# Reshaping a nanobody against a bacterial DUF4258 protein

We start with a nanobody of 126 residues that has no settled way of sitting on its target, a bacterial DUF4258 domain-containing protein. The model cannot place it reliably, so we begin without a map of contacts. Everything here, structures and outcomes alike, is computed rather than measured.

The target sequence is: MPYVLTAHAADAMEKRNIRREWLESVLVAPGRKSPDLVDSSLEHWLRIIPEHDNRVLRVIVNIQANPLRVVTLYFDRTVRGQL

The starting nanobody is: EVQLLESGGGLVQAGDSLRLSCAASGRTSSIKLMGWFRQAPGKEREFVAAIRWRGGSTYYADSVKGRFTISRDNAKNTVYLQMNSLKPEDTAIYYCAAALFPPSNIDEFDDAVDYWGQGTQVTVSS

A model of the two together, with the target as the first chain:
């Protein structure tokens, strides 16, 4: 699946030590997708990352962009065990 | 490309009030959520309060509800934390925080912070 990173998302990956293979696993096979409650162009794609202590990676994407645009991402502690 | 500058910290006595300010500068038009966290010596950083930029919804940690009020001045890109009835337990470094892509669930704010201020010390003596 083709995608681009915003400058912000690339910076977030570096400062949060998120590996590209983790991001790409979410984009290929998200365990959950939900719309952003405020911005209808955005969705939240979530996946458990077994290689990182089963933490949940939340990826926020602009689904109206072509190619898909990753706008930010972080490990979300509040949904741990809920996927 | 966003800088957050806190001010208003200091030394006060229990029962006193303080007002913290956090001025945002740089590319501030993208900020959607601002708020405050605090860290006491030997403790983990904890959420205090937040305000959404649009709509103005506010959120508070249980430990500060009824005593602290968060507000904003959109013209100055500034948020305020009015802290009343201060207790020694409120002693901490208070950090301003901002998110460009805030979570719908405020409990996620800590994980979604994009910019942190340098912190301002609040000390409440008994």
């Amino acid at each position: 699946m083709p995608y681009v990173l915003t400058a912000h998302a690339a910076d977030a990956m570096e400062k949060r030590n998120i590996r590209r293979e983790w991001l790409e696993s979410v984009l290929v096979a998200p365990g959950r997708k939900s719309p952003d409650l405020v911005d209808s162009s955005l969705e939240h794609w979530l996946r458990i990352i077994p290689e990182h202590d089963n933490r949940v990676l939340r990826v926020i994407v602009n689904i109206q962009a072509n190619p898909l645009r990753v706008v930010t991402l972080y490990f979300d502690r509040t949904v741990r065990g809920q996927l | 490309e966003v800088q957050l500058l806190e001010s208003g910290g200091g030394l006060v006595q229990a029962g006193d009030s303080l007002r913290l300010s956090c001025a945002a500068s740089g590319r501030t038009s993208s900020i959607k959520l601002m708020g405050w966290f605090r860290q006491a010596p030997g403790k983990e950083r904890e959420f205090v309060a937040a305000i959404r930029w649009r709509g103005g919804s506010t959120y508070y940690a249980d430990s500060v509800k009824g005593r602290f009020t968060i507000s904003r001045d959109n013209a100055k890109n500034t948020v305020y934390l009015q802290m009343n009835s201060l207790k020694p337990e409120d002693t901490a470094i208070y950090y301003c925080a901002a998110a460009l892509f805030p979570p719908s669930n405020i409990d996620e704010f800590d994980d979604a912070v994009d910019y942190w201020g340098q912190g301002t010390q609040v000390t409440v003596s008994s």

Residues are numbered sequentially along each chain, without an antibody numbering scheme. Each design modifies the working design, meaning the best so far, and is compared with it.

## S104D/A112F

We begin in the binder's CDR3 loop, adding a negative charge at 104 and an aromatic ring at 112. Neither original residue has a known partner. Predicted binding is reduced. The placement remains uncertain, so contacts cannot tell us why, and we keep the starting sequence.

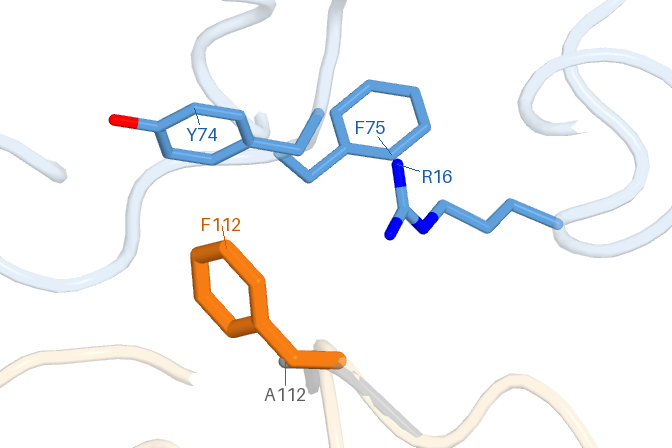
A112F near target R16, Y74 and F75, with the old binder overlaid on the new pose; in the close-ups, old side chains are gray, new ones orange and target residues blue. In every panel, a dashed line is a polar contact in that particular model; the text counts only contacts that most of the models share.

## D110G/D111T

Next, neighbouring CDR3 aspartates, neither with established contacts, become glycine and threonine. This design ranks worse and still finds no dependable position. Losing negative charge or loosening the loop could be responsible, but we have no structure to judge by.

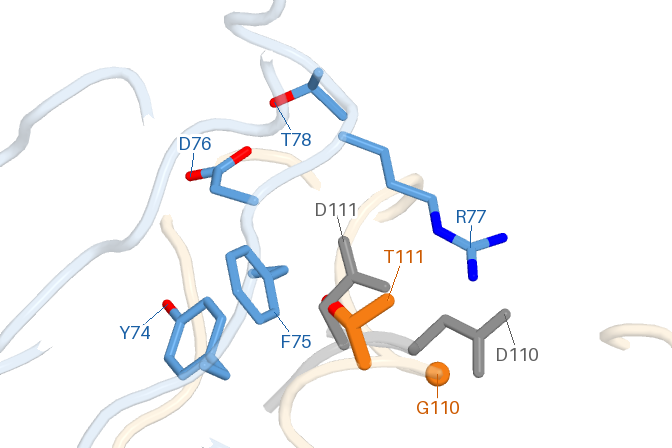
D110G and D111T beside the target stretch from Y74 to T78.

## F101Y/D111A

Here we add a hydroxyl to the binder's F101 and trim D111 to alanine, again with no earlier contacts to consult. Predicted binding is essentially unchanged. We do get a glimpse of an interface: Y101 rests against target H8, V71 and T72, and A111 against Y74. Without a clear gain, neither change is kept.

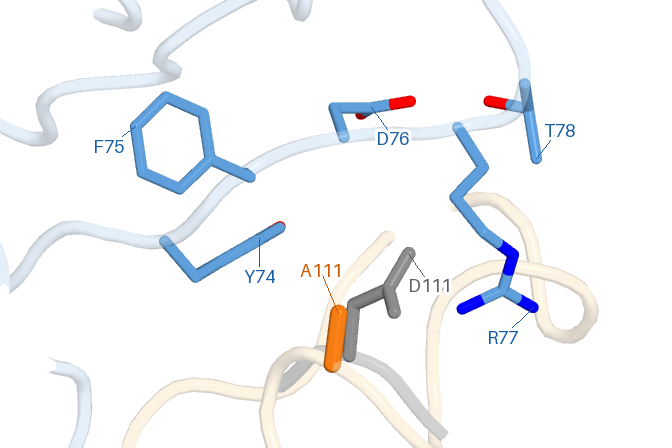
D111A with target Y74, F75, D76, R77 and T78.

## P103W/D114Y

Now large aromatics replace a proline and an aspartate in CDR3, whose partners are likewise unknown. The pair is predicted to be harmful. No trustworthy arrangement emerges to explain it, and we stay with the start.

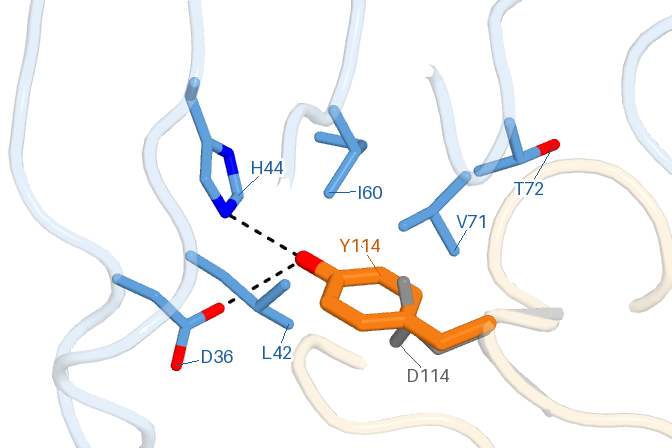
D114Y near target D36, L42, H44, I60, V71 and T72, with the old binder overlaid on the new pose.

## S104N

We return to the binder's S104, still without a defined contact, and change it alone to asparagine. Predicted affinity increases sharply, and the nanobody takes up a well-defined position.

N104 hydrogen-bonds to the backbone of target P35 and L37 and lies against L37. Asparagine reaches farther than serine, and its amide can both donate and accept hydrogen bonds, which plausibly lets it fasten CDR3 to this edge of the target. This becomes the working design, and we can now see what its other residues touch.

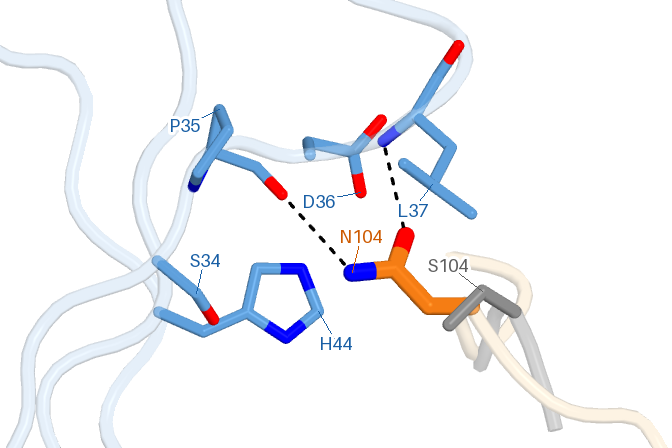
S104N beside target S34, P35, D36, L37 and H44.

## D110E

The binder's D110 forms a salt bridge with target R77. Glutamate keeps the charge and adds a methylene. The change is predicted to be harmless, with no real gain. The bridge survives, and binder D111 picks up contact with target D76. The flexible arginine can apparently meet either acid, and we retain aspartate.

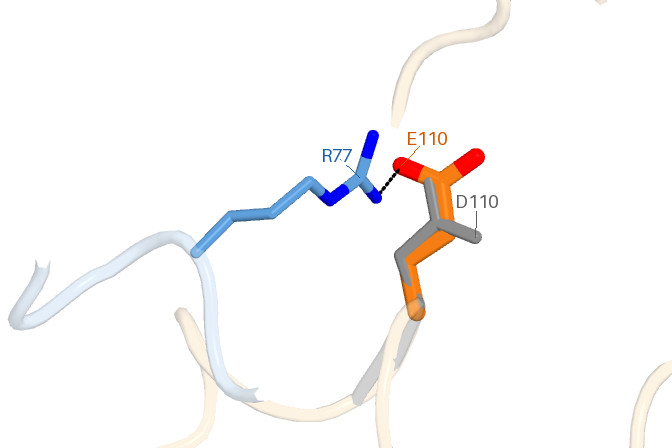
D110E and target R77.

## R52Y/D114T

The binder's R52, in CDR2, only grazes target V38. Its D114 is more involved, lying against and hydrogen-bonding to target H8 while forming a salt bridge with R16. We make them tyrosine and threonine.

Predicted binding is greatly reduced, and the defined placement disappears. Threonine cannot supply the charge that pairs with R16, making D114T the likelier cause, although R52Y may contribute.

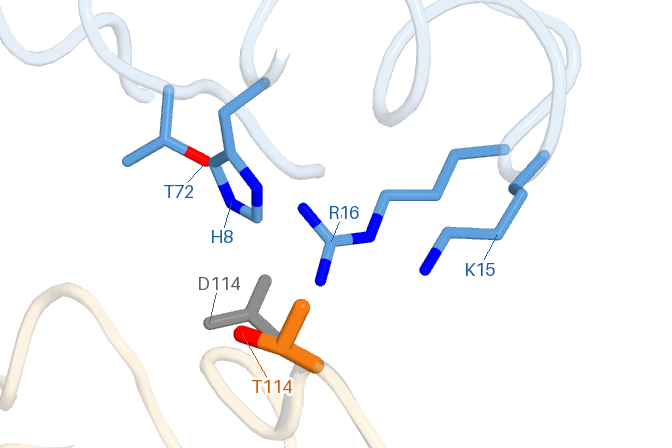
D114T overlaid on the earlier pose, with target H8, K15, R16 and T72.

## F101W/N104Y

Binder F101 nestles among target H8, L42, V71 and T72, while N104 holds the backbone at P35 and L37. Both now grow, to tryptophan and tyrosine. The design ranks far worse, and the model no longer knows where to put it. Tyrosine probably cannot reproduce the amide's hydrogen bonds, and tryptophan may crowd its site; we cannot separate these effects.

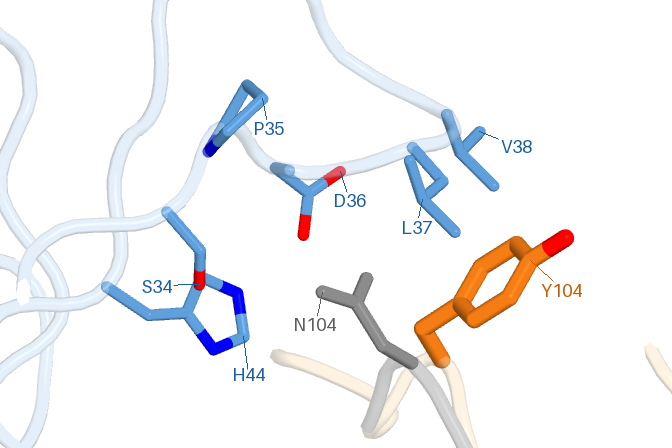
N104Y with target S34, P35, D36, L37, V38 and H44.

## D114L/Y115S

Leucine now replaces binder D114, the partner of target H8 and R16, and serine replaces Y115, which merely brushes H8. Predicted affinity decreases steeply, and no reliable complex remains. Leucine resembles aspartate in shape but offers neither charge nor side-chain hydrogen bonds, so polar chemistry seems to matter here. Removing the tyrosine could also disturb the base of the loop.

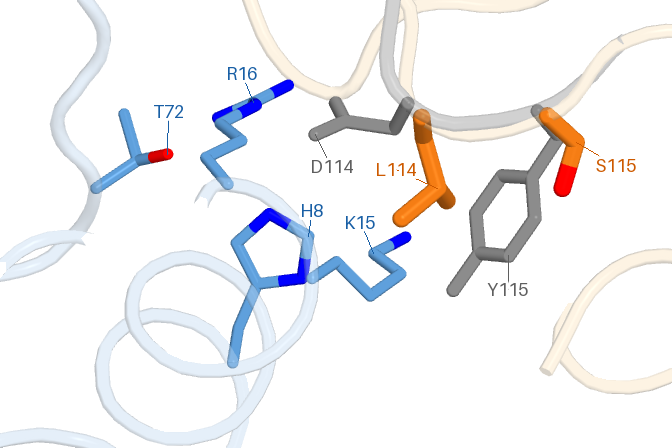
D114L and Y115S overlaid on the earlier pose, with target H8, K15, R16 and T72.

## F101L/E108K

This design swaps the ring of binder F101, set against target H8, L42, V71 and T72, for leucine. It also reverses the charge of E108, which forms a salt bridge with target R58 and touches T78 and the similarly charged D76.

Together they are predicted to be very harmful, leaving the placement unresolved. Lysine might suit D76, but it would face a positive R58, and leucine may fill the phenylalanine's space poorly.

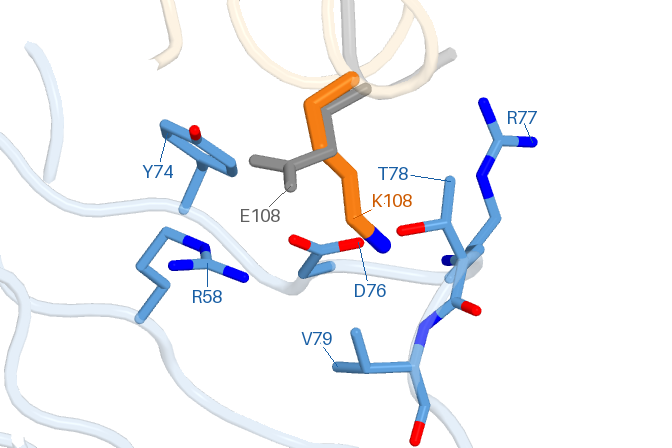
E108K overlaid on the earlier pose, with target R58, Y74, D76, R77, T78 and V79.

## N104S/E108G

Here the binder's N104, bonded to the target backbone, goes back to serine, and E108, paired with target R58, becomes glycine. Predicted binding is reduced.

This time we can inspect the complex. S104 still touches target L37, but the backbone hydrogen bonds are gone. G108 has no salt bridge and only skims T78, and binder L100 loses contact with target H8. The missing polar links likely explain the decline, so asparagine and glutamate stay.

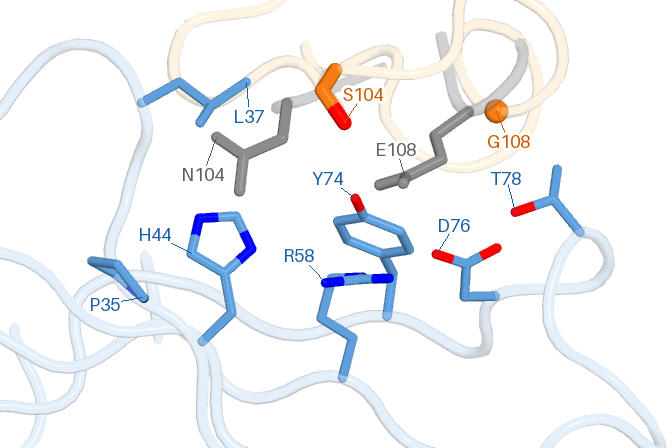
N104S and E108G with target P35, L37, H44, R58, Y74, D76 and T78.

## S57I/P102L

The binder's S57, in CDR2, has no lasting contact with the target, and P102, in CDR3, only brushes target D36. They become isoleucine and leucine. Predicted binding is improved.

L102 now leans on target V38, and N104 gains contact with H44, although E108 moves off T78. I57 remains unengaged. The new hydrophobic contact may help, as may freeing the backbone from proline, but neither change is tested alone. Both enter the working design.

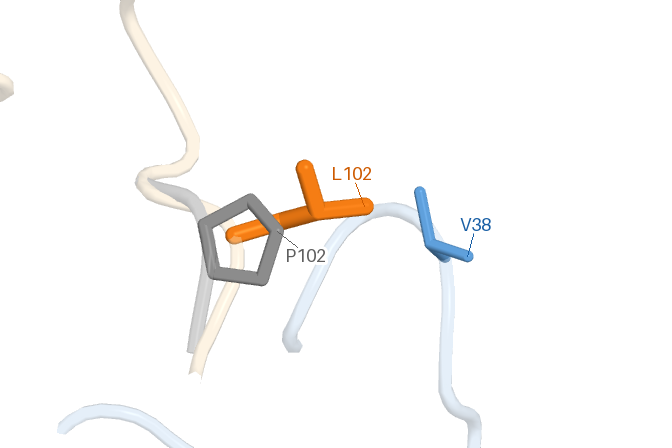
P102L and target V38.

## D110E/D114R

We again lengthen binder D110, the partner of target R77, and this time also turn D114 into arginine. In the working design, D114 engages target H8 and R16 and makes a backbone hydrogen bond to K15.

Predicted affinity decreases dramatically, and the nanobody loses its settled position. Since D110E alone was tolerated earlier, suspicion falls on R114, which would bring positive charge up to K15 and R16.

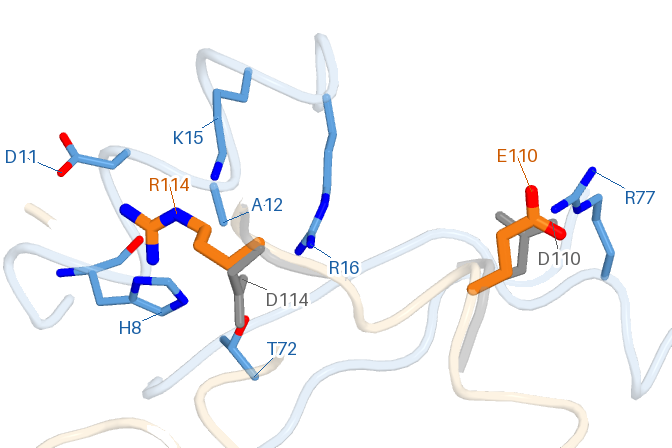
D110E and D114R overlaid on the earlier pose, with target H8, D11, A12, K15, R16, T72 and R77.

## E108Y/D111Y

Binder E108 pairs with target R58, hydrogen-bonds to Y74 and touches D76. Binder D111 lies along target Y74, F75 and R77, holding R77 through both a salt bridge and a hydrogen bond to its backbone. Both acids, which sit near the negative D76, become tyrosine.

This ranks much worse, with no credible placement. Any relief from repulsion by D76 is presumably outweighed by the lost salt bridges or the added bulk.

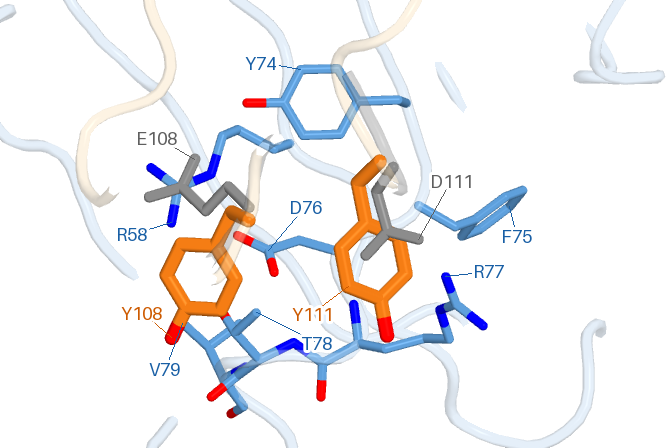
E108Y and D111Y overlaid on the earlier pose, with target R58 and the stretch from Y74 to V79.

## D107S

Another CDR3 acid, D107, makes only glancing contact with target T78. We replace it with serine, and predicted binding is unchanged. Serine touches T78 just as lightly. This charge has no salt-bridge partner, which probably makes it dispensable, but with nothing gained we keep D107.

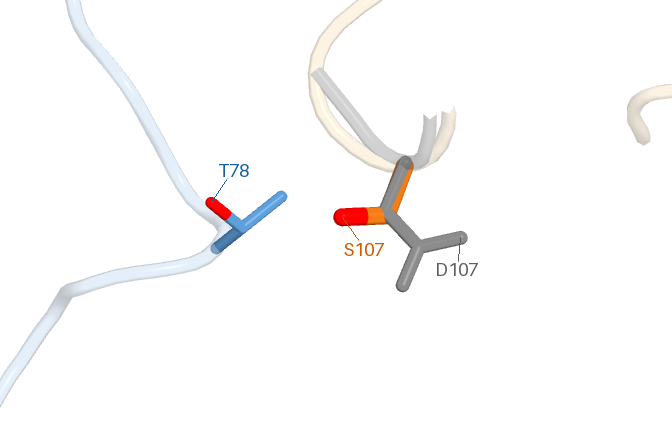
D107S and target T78.

## L102T/V113A

Binder L102 rests on target V38, and V113 makes a backbone hydrogen bond to target R16. We reduce them to threonine and alanine. The combination is predicted to be helpful, and both changes are kept.

T102 gives up V38 and only grazes D36, so the leucine contact is evidently not essential. A113 preserves the bond to R16. Meanwhile, binder F101 shifts away from target H8 and V71 to meet H44, I60 and Y74. Smaller side chains may let the loop seat this ring better, though we cannot credit either change individually.

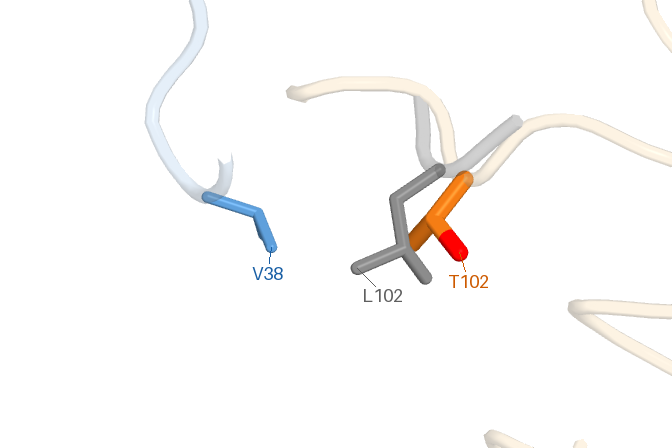
L102T and target V38.

## S57I/P102T/S104N/V113A

That brings us to the best design overall, which carries these four changes. It ranks far better than the start, and its predicted interface is well defined.

Its sequence is: EVQLLESGGGLVQAGDSLRLSCAASGRTSSIKLMGWFRQAPGKEREFVAAIRWRGGITYYADSVKGRFTISRDNAKNTVYLQMNSLKPEDTAIYYCAAALFTPNNIDEFDDAADYWGQGTQVTVSS

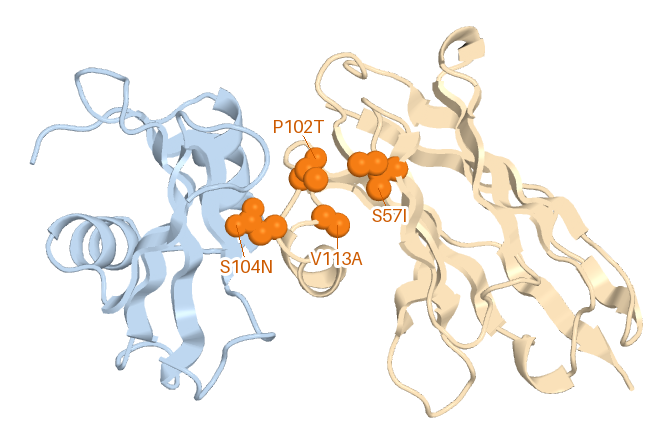
The final complex, with the target pale blue, the binder pale orange and side chains that differ from the start as orange spheres.

So what does this target want? The predictions favor an interface carried by CDR3. The clearest evidence is for asparagine at binder position 104, whose amide bonds to the target backbone at P35 and L37. They also favor keeping phenylalanine at 101, against the target's strand residues H44, I60, T72 and Y74, with binder L100 beside target H8.

Around these, they favor acids facing the target's arginines: binder E108 with R58, D110 and D111 with R77, and D114 with R16 and nearby H8. Position 110 accepts either acid, while 107 needs no charge. The binder's alanines at 112 and 113 make backbone hydrogen bonds to target R16, and modest side chains at 102 and 113 do well together.

What the predictions discourage is removing or reversing the paired negative charges, or putting bulky aromatics in place of the loop's polar anchors. Those warnings come from designs with paired changes, so they are firmer as a pattern than for any single residue.